Nanobody variants against a TGS domain-containing protein

The target is a TGS domain-containing protein from the unclassified Parcubacteria group.

Target sequence: MGLVPDSALDVLIKKSYELLGLITFFTTGADETRAWTLKKGMTAPQAGGAIHSDFEKKFIKAEVINWQTLSEAGPPRLGEAGGFSQAKEKGLLRIEGKEYIIQDGDVIVIKHGV

Starting nanobody and first template, numbered sequentially along the chain: QVQLQESGGGSVQPGGSLTLSCAASGYTDSIFAMGWFRQAPGKENEGVAAINLLFGSTSYADSVKGRFTISRDNAKDTVYLRMNSLKPEDTAIYYCASSHDINLFWEDFIYWGQGTQVTVSS

In silico complex, binder last:
């Protein structure tokens, strides 16, 4: 997402999220990065459920990294939008289970059962 | 288990076009991505194109951007690879593959078809 820095609209959106108890997490892949809105305090399976119900129902684990840490891991590999594979190789990903509370700015990949 | 059946391969002159099809069957409710890989003789397997089955977004290898298009039918059980402006270096066995993940990372494609030959020769 290409952002105009620190616009009045951006400040209003951030303040509104804080007042409503909302956080943003991201999914990323070779095709796109997507932002998702979640109530503060929700778990990794619940974040998976926002994407697809099977990700909550069949949750195994989440691979998690803060978006700023991901951006600092280096340029994305060919065929990858967000650099997630490089972050994994550098040991920067956290592996989180069912009780993990999603934090604002988390970039996640849900691993789920079949 | 997911089963993948490719079709549409063949021989074509440089500059020609082909469309590959891949039909998924079996336990398809658990797949969230489909894509195409290829392997030329003596070369490493490489990802060509992939599509996110939840959101329809796509990814392409640089070598095929602008020439190849991945698409799917409305039932999301068949994907197509339309290949235009074919070159001799596109000659390869093309494999359909699928993934449980939506992220389109090449390493996550774990179910594979048998492959279909595409030959581009003068």
């Amino acid at each position: 997402m290409g952002l105009v820095p620190d616009s009045a609209l951006d400040v209003l959106i951030k303040k509104s999220y804080e007042l409503l108890g909302l956080i943003t997490f991201f999914t990323t892949g070779a095709d796109e990065t997507r932002a998702w809105t979640l109530k503060k305090g929700m778990t990794a399976p619940q974040a998976g459920g926002a994407i697809h119900s099977d990700f909550e129902k069949k949750f195994i684990k989440a691979e998690v990294i803060n978006w700023q840490t991901l951006s600092e891991a280096g340029p994305p590999r060919l065929g990858e939008a967000g650099g997630f594979s490089q972050a994994k190789e550098k040991g920067l990903l956290r592996i989180e289970g069912k009780e993990y509370i999603i934090q604002d700015g988390d970039v996640i990949v849900i691993k789920h059962g079949v | 288990q997911v089963q993948l059946q490719e079709s549409g391969g063949g021989s074509v002159q440089p500059g020609g076009s082909l469309t590959l099809s891949c039909a998924a069957s079996g336990y398809t409710d658990s797949i969230f991505a489909m894509g195409w890989f290829r392997q030329a003789p003596g070369k490493e397997n490489e990802g060509v194109a992939a599509i996110n089955l939840l959101f329809g977004s796509t990814s392409y290898a640089d070598s095929v951007k602008g020439r190849f298009t991945i698409s799917r039918d409305n039932a999301k059980d068949t994907v197509y690879l339309r290949m235009n402006s074919l070159k001799p270096e596109d000659t390869a066995i093309y494999y359909c593959a699928s993934s449980h993940d939506i992220n389109l990372f090449w390493e996550d494609f774990i179910y594979w078809g048998q492959g279909t030959q595409v030959t581009v020769s003068s």

All structures and effects on binding described here are computed predictions, presumably reasonable but not measured.

What does S57D/F105Y/E107A do to the starting nanobody?

Result: It is predicted to impair binding severely, and the template stays. Binder S57 hydrogen-bonds to target D31, binder F105 rests against target G29, E80 and F84, and binder E107 has no steady partner. The variant cannot be placed reliably. An aspartate beside target D31 and E32 may be repelled, though the three effects cannot be separated.

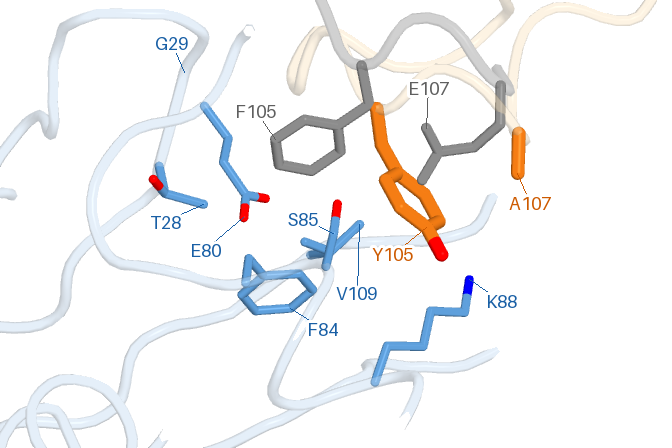
F105Y and E107A near target G29, E80 and F84, with old side chains gray, new ones orange and target residues blue. These views use one predicted model apiece and draw its polar contacts as dashes; the description keeps to bonds found in a majority of the models.

How does F55Y/S59T/D101Y fare?

Result: The modelled interface improves, and this variant becomes the template. In CDR2, Y55 keeps the phenylalanine's contacts with target R34 and W36 and adds E32, while binder T59 gains a hydrogen bond to the backbone of target A30. In CDR3, Y101 trades a salt bridge with target K111 for packing against K111 and H112.

Nearby, binder N103 gains a hydrogen bond to the backbone of target I108, and its backbone bond with target A30 passes to binder L104. Binder F105 exchanges target E80 for T28, and binder S30 largely loses target V114. Broader packing and added hydrogen bonding plausibly explain the gain, but no single replacement can be credited.

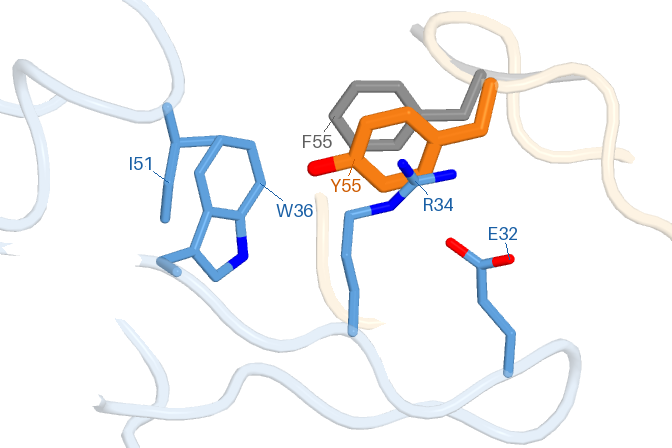
F55Y beside target E32, R34, W36 and I51.

What follows from D29Q/D108I?

Result: Affinity is expected to fall sharply, so neither replacement is kept. Binder D29 has no steady target contact, whereas binder D108 forms a salt bridge with target K111. Isoleucine cannot pair with that charge, which may be why no dependable binding position emerges.

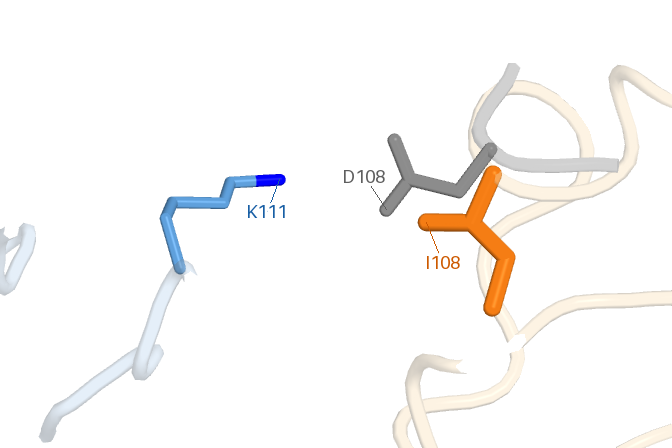
D108I beside target K111, overlaid on the template's pose.

How does the nanobody respond to D29F/S30I/Y101L?

Result: The combination is predicted to be very harmful and is dropped. In the template, D29 has no stable partner and S30 only grazes target V114, but Y101 lies against target K111 and H112. Leucine may cover that surface less well than a flat ring, or the hydrophobic replacements may disturb CDR1. The variant's placement is too uncertain to tell.

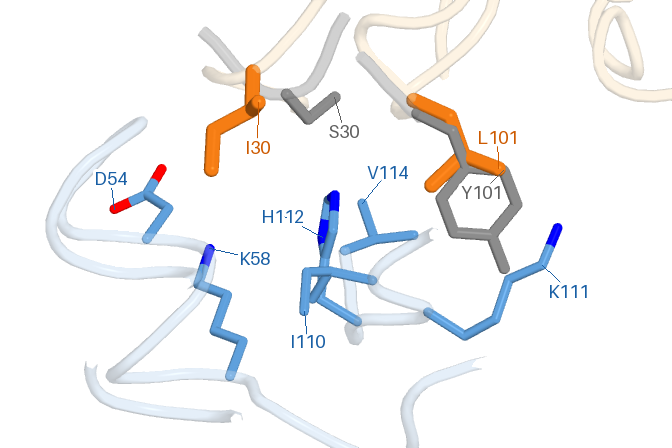
Y101L and S30I with target K111, H112 and V114, overlaid on the template's pose.

What about Y55W/L104S?

Result: The modelled interface deteriorates badly, leaving no trustworthy arrangement, and the template holds. Tryptophan may be too bulky where binder Y55 meets target E32, R34 and W36. Serine could in principle keep the backbone hydrogen bond between binder L104 and target A30, but offers less surface to target D31.

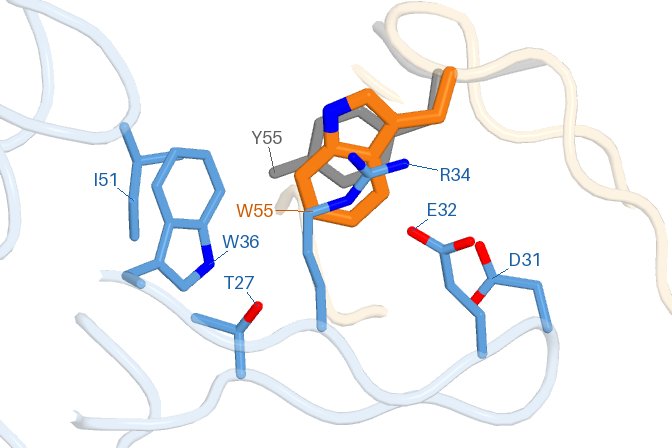
Y55W among target E32, R34 and W36, superimposed on the template's pose.

What is the effect of T59M/Y101E?

Result: This pair is expected to reduce affinity greatly and is not adopted. Methionine lacks the hydroxyl with which binder T59 can bond to the backbone of target A30. Glutamate might attract target K111, but removes the ring that covers K111 and H112. Either loss could matter, and the new contacts cannot be assigned.

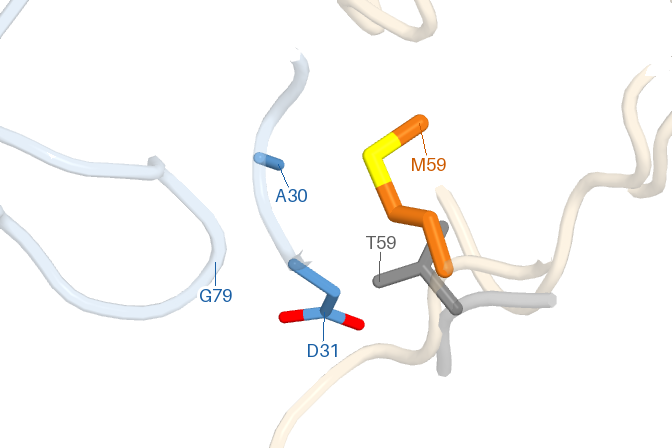
T59M near target A30, D31 and G79.

How does S57N/L104N/D108Y compare with the template?

Result: Predicted binding is far weaker, and the variant is set aside. Binder S57 and L104 both touch target D31, so that loop residue faces altered partners, while D108Y removes the charge that pairs with target K111. Disturbing both patches may explain why the nanobody has no clear placement.

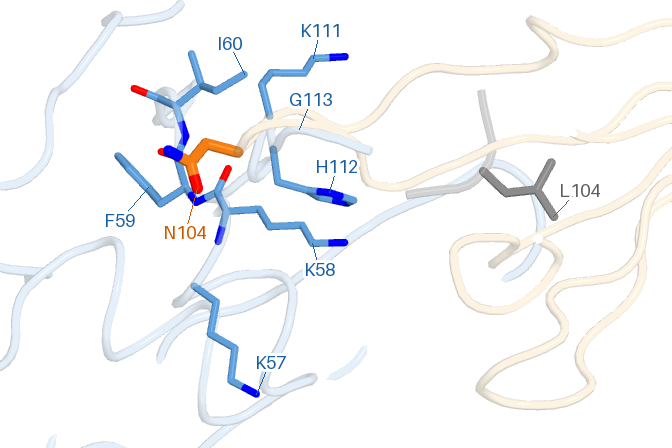
L104N with target K57, K58, F59 and K111, the variant overlaid on the template's pose.

What happens with F105K/Y111I?

Result: It is predicted to be strongly harmful, and the template is unchanged. Binder F105 nestles against target T28, G29, A81, F84 and V109, whereas binder Y111 merely brushes target V114. A charged lysine probably suits the largely nonpolar patch poorly, although there is no reliable complex to confirm this.

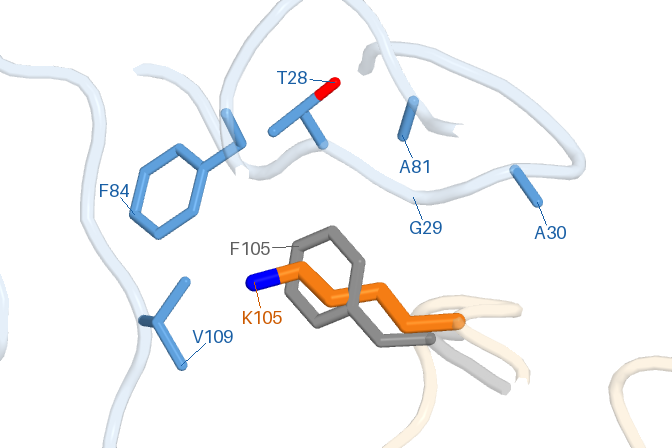
F105K among target T28, G29, F84 and V109, superimposed on the template's pose.

Where does D29F/Y55D lead?

Result: A large loss of affinity is expected, and both replacements are discarded. Binder D29 has no regular contact to lose. At binder position 55, aspartate removes the ring lying against target R34 and W36 and brings negative charge near target E32. That is a plausible cause, but the variant's own contacts are unresolved.

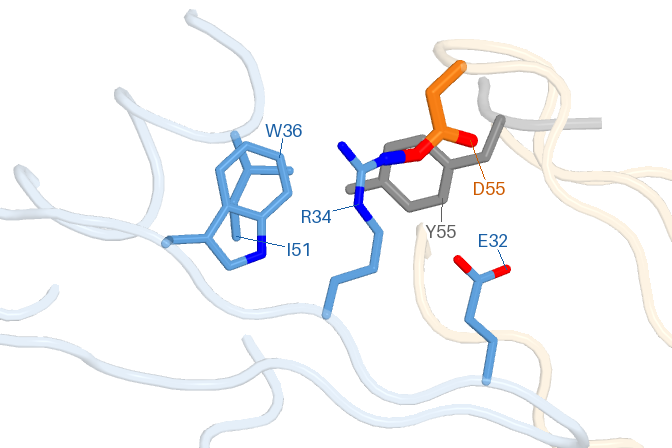
Y55D beside target E32, R34 and W36.

What does Y27S/S57T/T59L change?

Result: The modelled interface deteriorates markedly, so the template stays. Binder position 27 has no steady contact before or after, and T57 preserves serine's hydrogen bond to target D31. Binder L59 touches target A30 and G79, but gives up the bond to the A30 backbone and the packing against D31.

Hydrogen bonds from binder N52 to target D31 and from binder N103 to target I108 also disappear, as does the contact of binder F105 with target A81. The larger, nonpolar leucine may shift the nanobody on the target, though it is not tested alone.

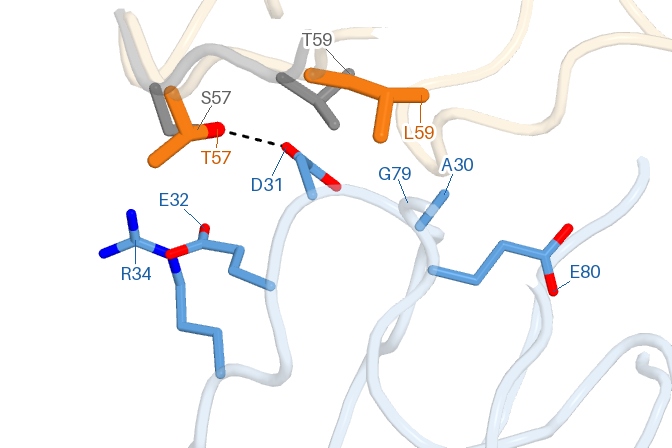
T59L and S57T beside target A30, D31, E32 and G79.

How does S30L/Y101Q/I102W turn out?

Result: It is predicted to impair binding heavily and is not carried forward. Binder S30 hardly reaches the target, but binder I102 sits against target F55, where tryptophan may not fit. Glutamine also removes the ring facing target K111 and H112. With the variant's position uncertain, both explanations are inferences.

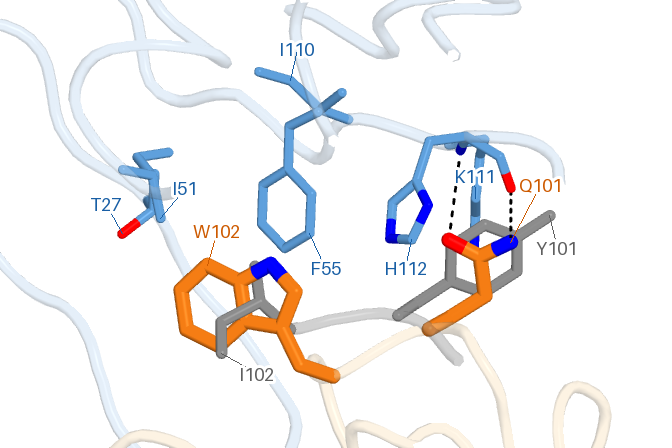
I102W and Y101Q near target F55, K111 and H112.

What comes of Y27L/I102V?

Result: The pair is expected to enhance affinity and becomes the template. Binder V102 touches target F55 just as isoleucine does, and neither residue at binder position 27 has a steady partner. Elsewhere, binder F105 loses its contact with target A81. The contacts do not explain the gain, which might reflect an easier fit for valine or a change within CDR1.

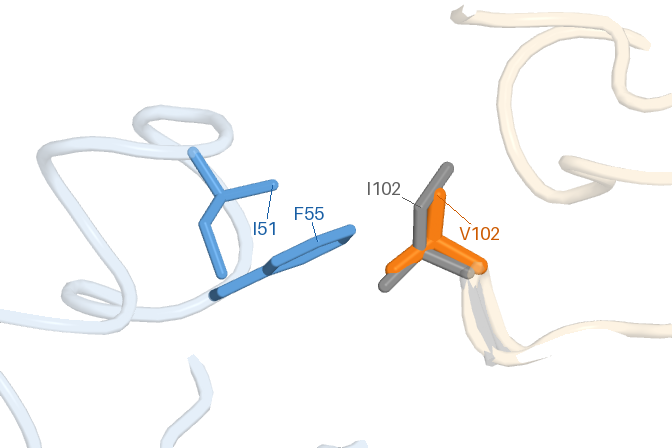
I102V beside target I51 and F55.

What does Y55F/F105Y do?

Result: Predicted affinity drops steeply, and the template is retained. One replacement removes a hydroxyl near target E32, R34 and W36, and the other adds one near target T28, G29, F84 and V109. No convincing complex emerges. The starting nanobody docks with phenylalanine at position 55, and both variants carrying F105Y fare badly, so suspicion leans toward the added hydroxyl.

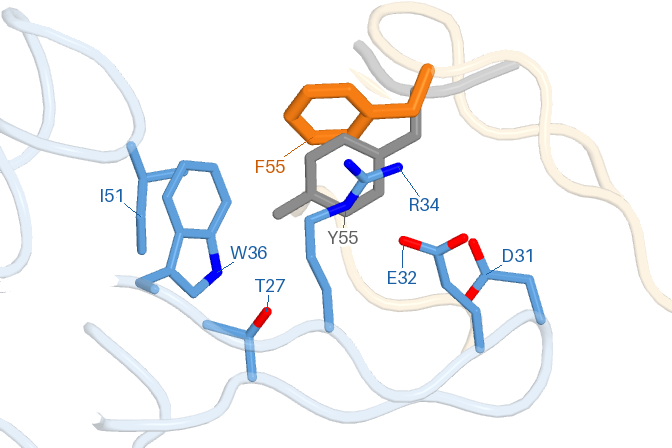
Y55F near target E32, R34 and W36, overlaid on the template's pose.

How is binding affected by Y55F/H100R/Y101D?

Result: These replacements are predicted to be highly harmful, and none is kept. Binder positions 55 and 101 return to their starting residues, giving up both tyrosines. Binder H100 lies against target H112, G113 and V114, hydrogen-bonding to their backbone and to the H112 side chain. The longer arginine may be unable to reproduce that geometry, but the variant cannot be positioned well enough to check.

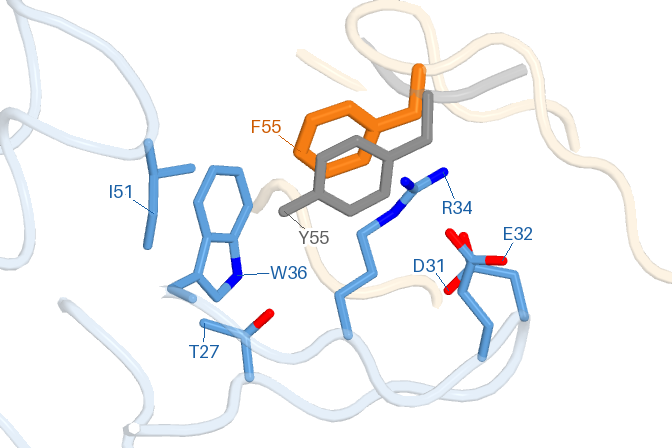
Y55F with target D31, E32, R34 and W36.

What is the outcome of S57T/N103P?

Result: The modelled interface deteriorates severely, with no credible placement, and the template stands. Binder N103 hydrogen-bonds to the backbone of target T28 and I108 and touches V109. Proline lacks asparagine's side-chain amide and constrains the loop. It is the likelier cause, since T57 keeps serine's contacts in Y27S/S57T/T59L.

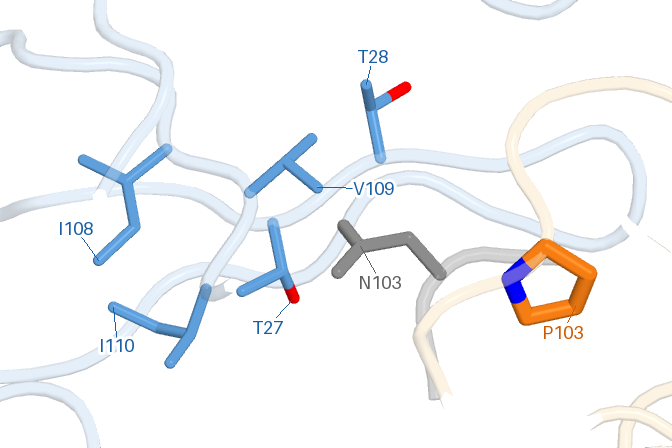
N103P near target T28, I108 and V109, superimposed on the template's pose.

How does F32L/Y55M perform?

Result: It is expected to reduce affinity substantially and is rejected. Binder F32 leans on target H52 and F55, and binder Y55 on target E32, R34 and W36. Both replacements remove a ring from beside aromatic target residues. Poorer packing may be why the nanobody finds no settled position.

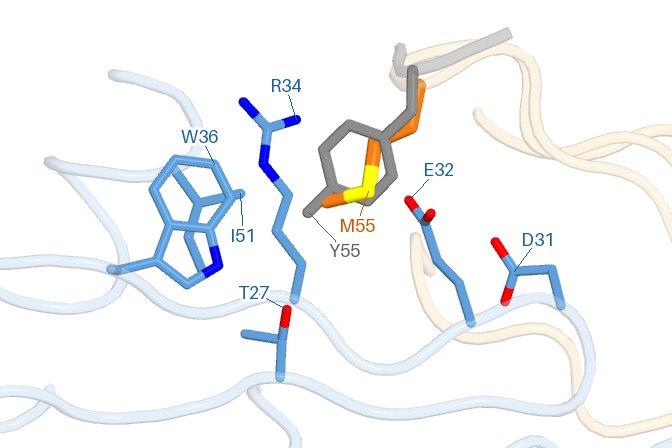
Y55M beside target E32, R34 and W36.

The best design overall carries Y27L/F55Y/S59T/D101Y/I102V. Its interface is modelled with confidence, and it is predicted to bind far better than the starting nanobody.

Final sequence: QVQLQESGGGSVQPGGSLTLSCAASGLTDSIFAMGWFRQAPGKENEGVAAINLLYGSTTYADSVKGRFTISRDNAKDTVYLRMNSLKPEDTAIYYCASSHYVNLFWEDFIYWGQGTQVTVSS

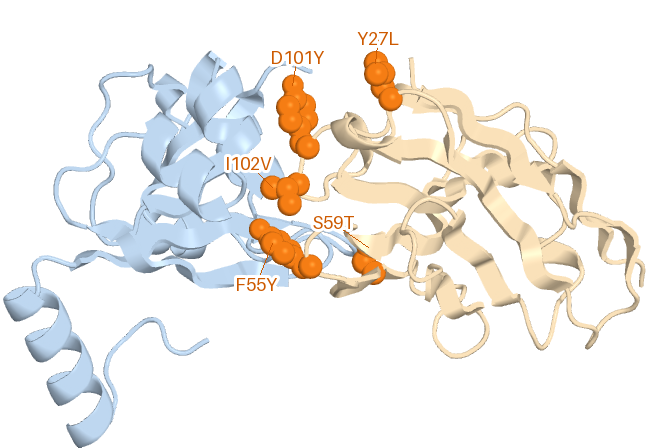
The whole final complex, with the target pale blue, the binder pale orange and side chains that differ from the start as orange spheres.

What does this target want from a binder?

Around target A30, D31 and E32, the predictions favor small, neutral hydrogen-bonding side chains in CDR2, namely N52, S57 and T59, supported by L104 of CDR3. Along the target's strands and tail, they favor binder N103 and H100 for bonds to the backbone, and an acidic D108 opposite target K111.

Aromatic rings supply much of the modelled packing: binder F32 against target H52 and F55, binder Y55 against target E32, R34 and W36, binder Y101 against target K111 and H112, and binder F105 against target F84 and V109. A compact hydrophobic residue at binder position 102 suits target F55.

The predictions disfavor variants that put acidic residues near target D31 and E32, long nonpolar side chains at binder position 59, tryptophan at 55 or 102, or more polar groups at 105. The same holds for those that remove the rings or replace binder H100, N103, L104 or D108. Every variant combines replacements, so these preferences are firmer for the combinations than for any single position.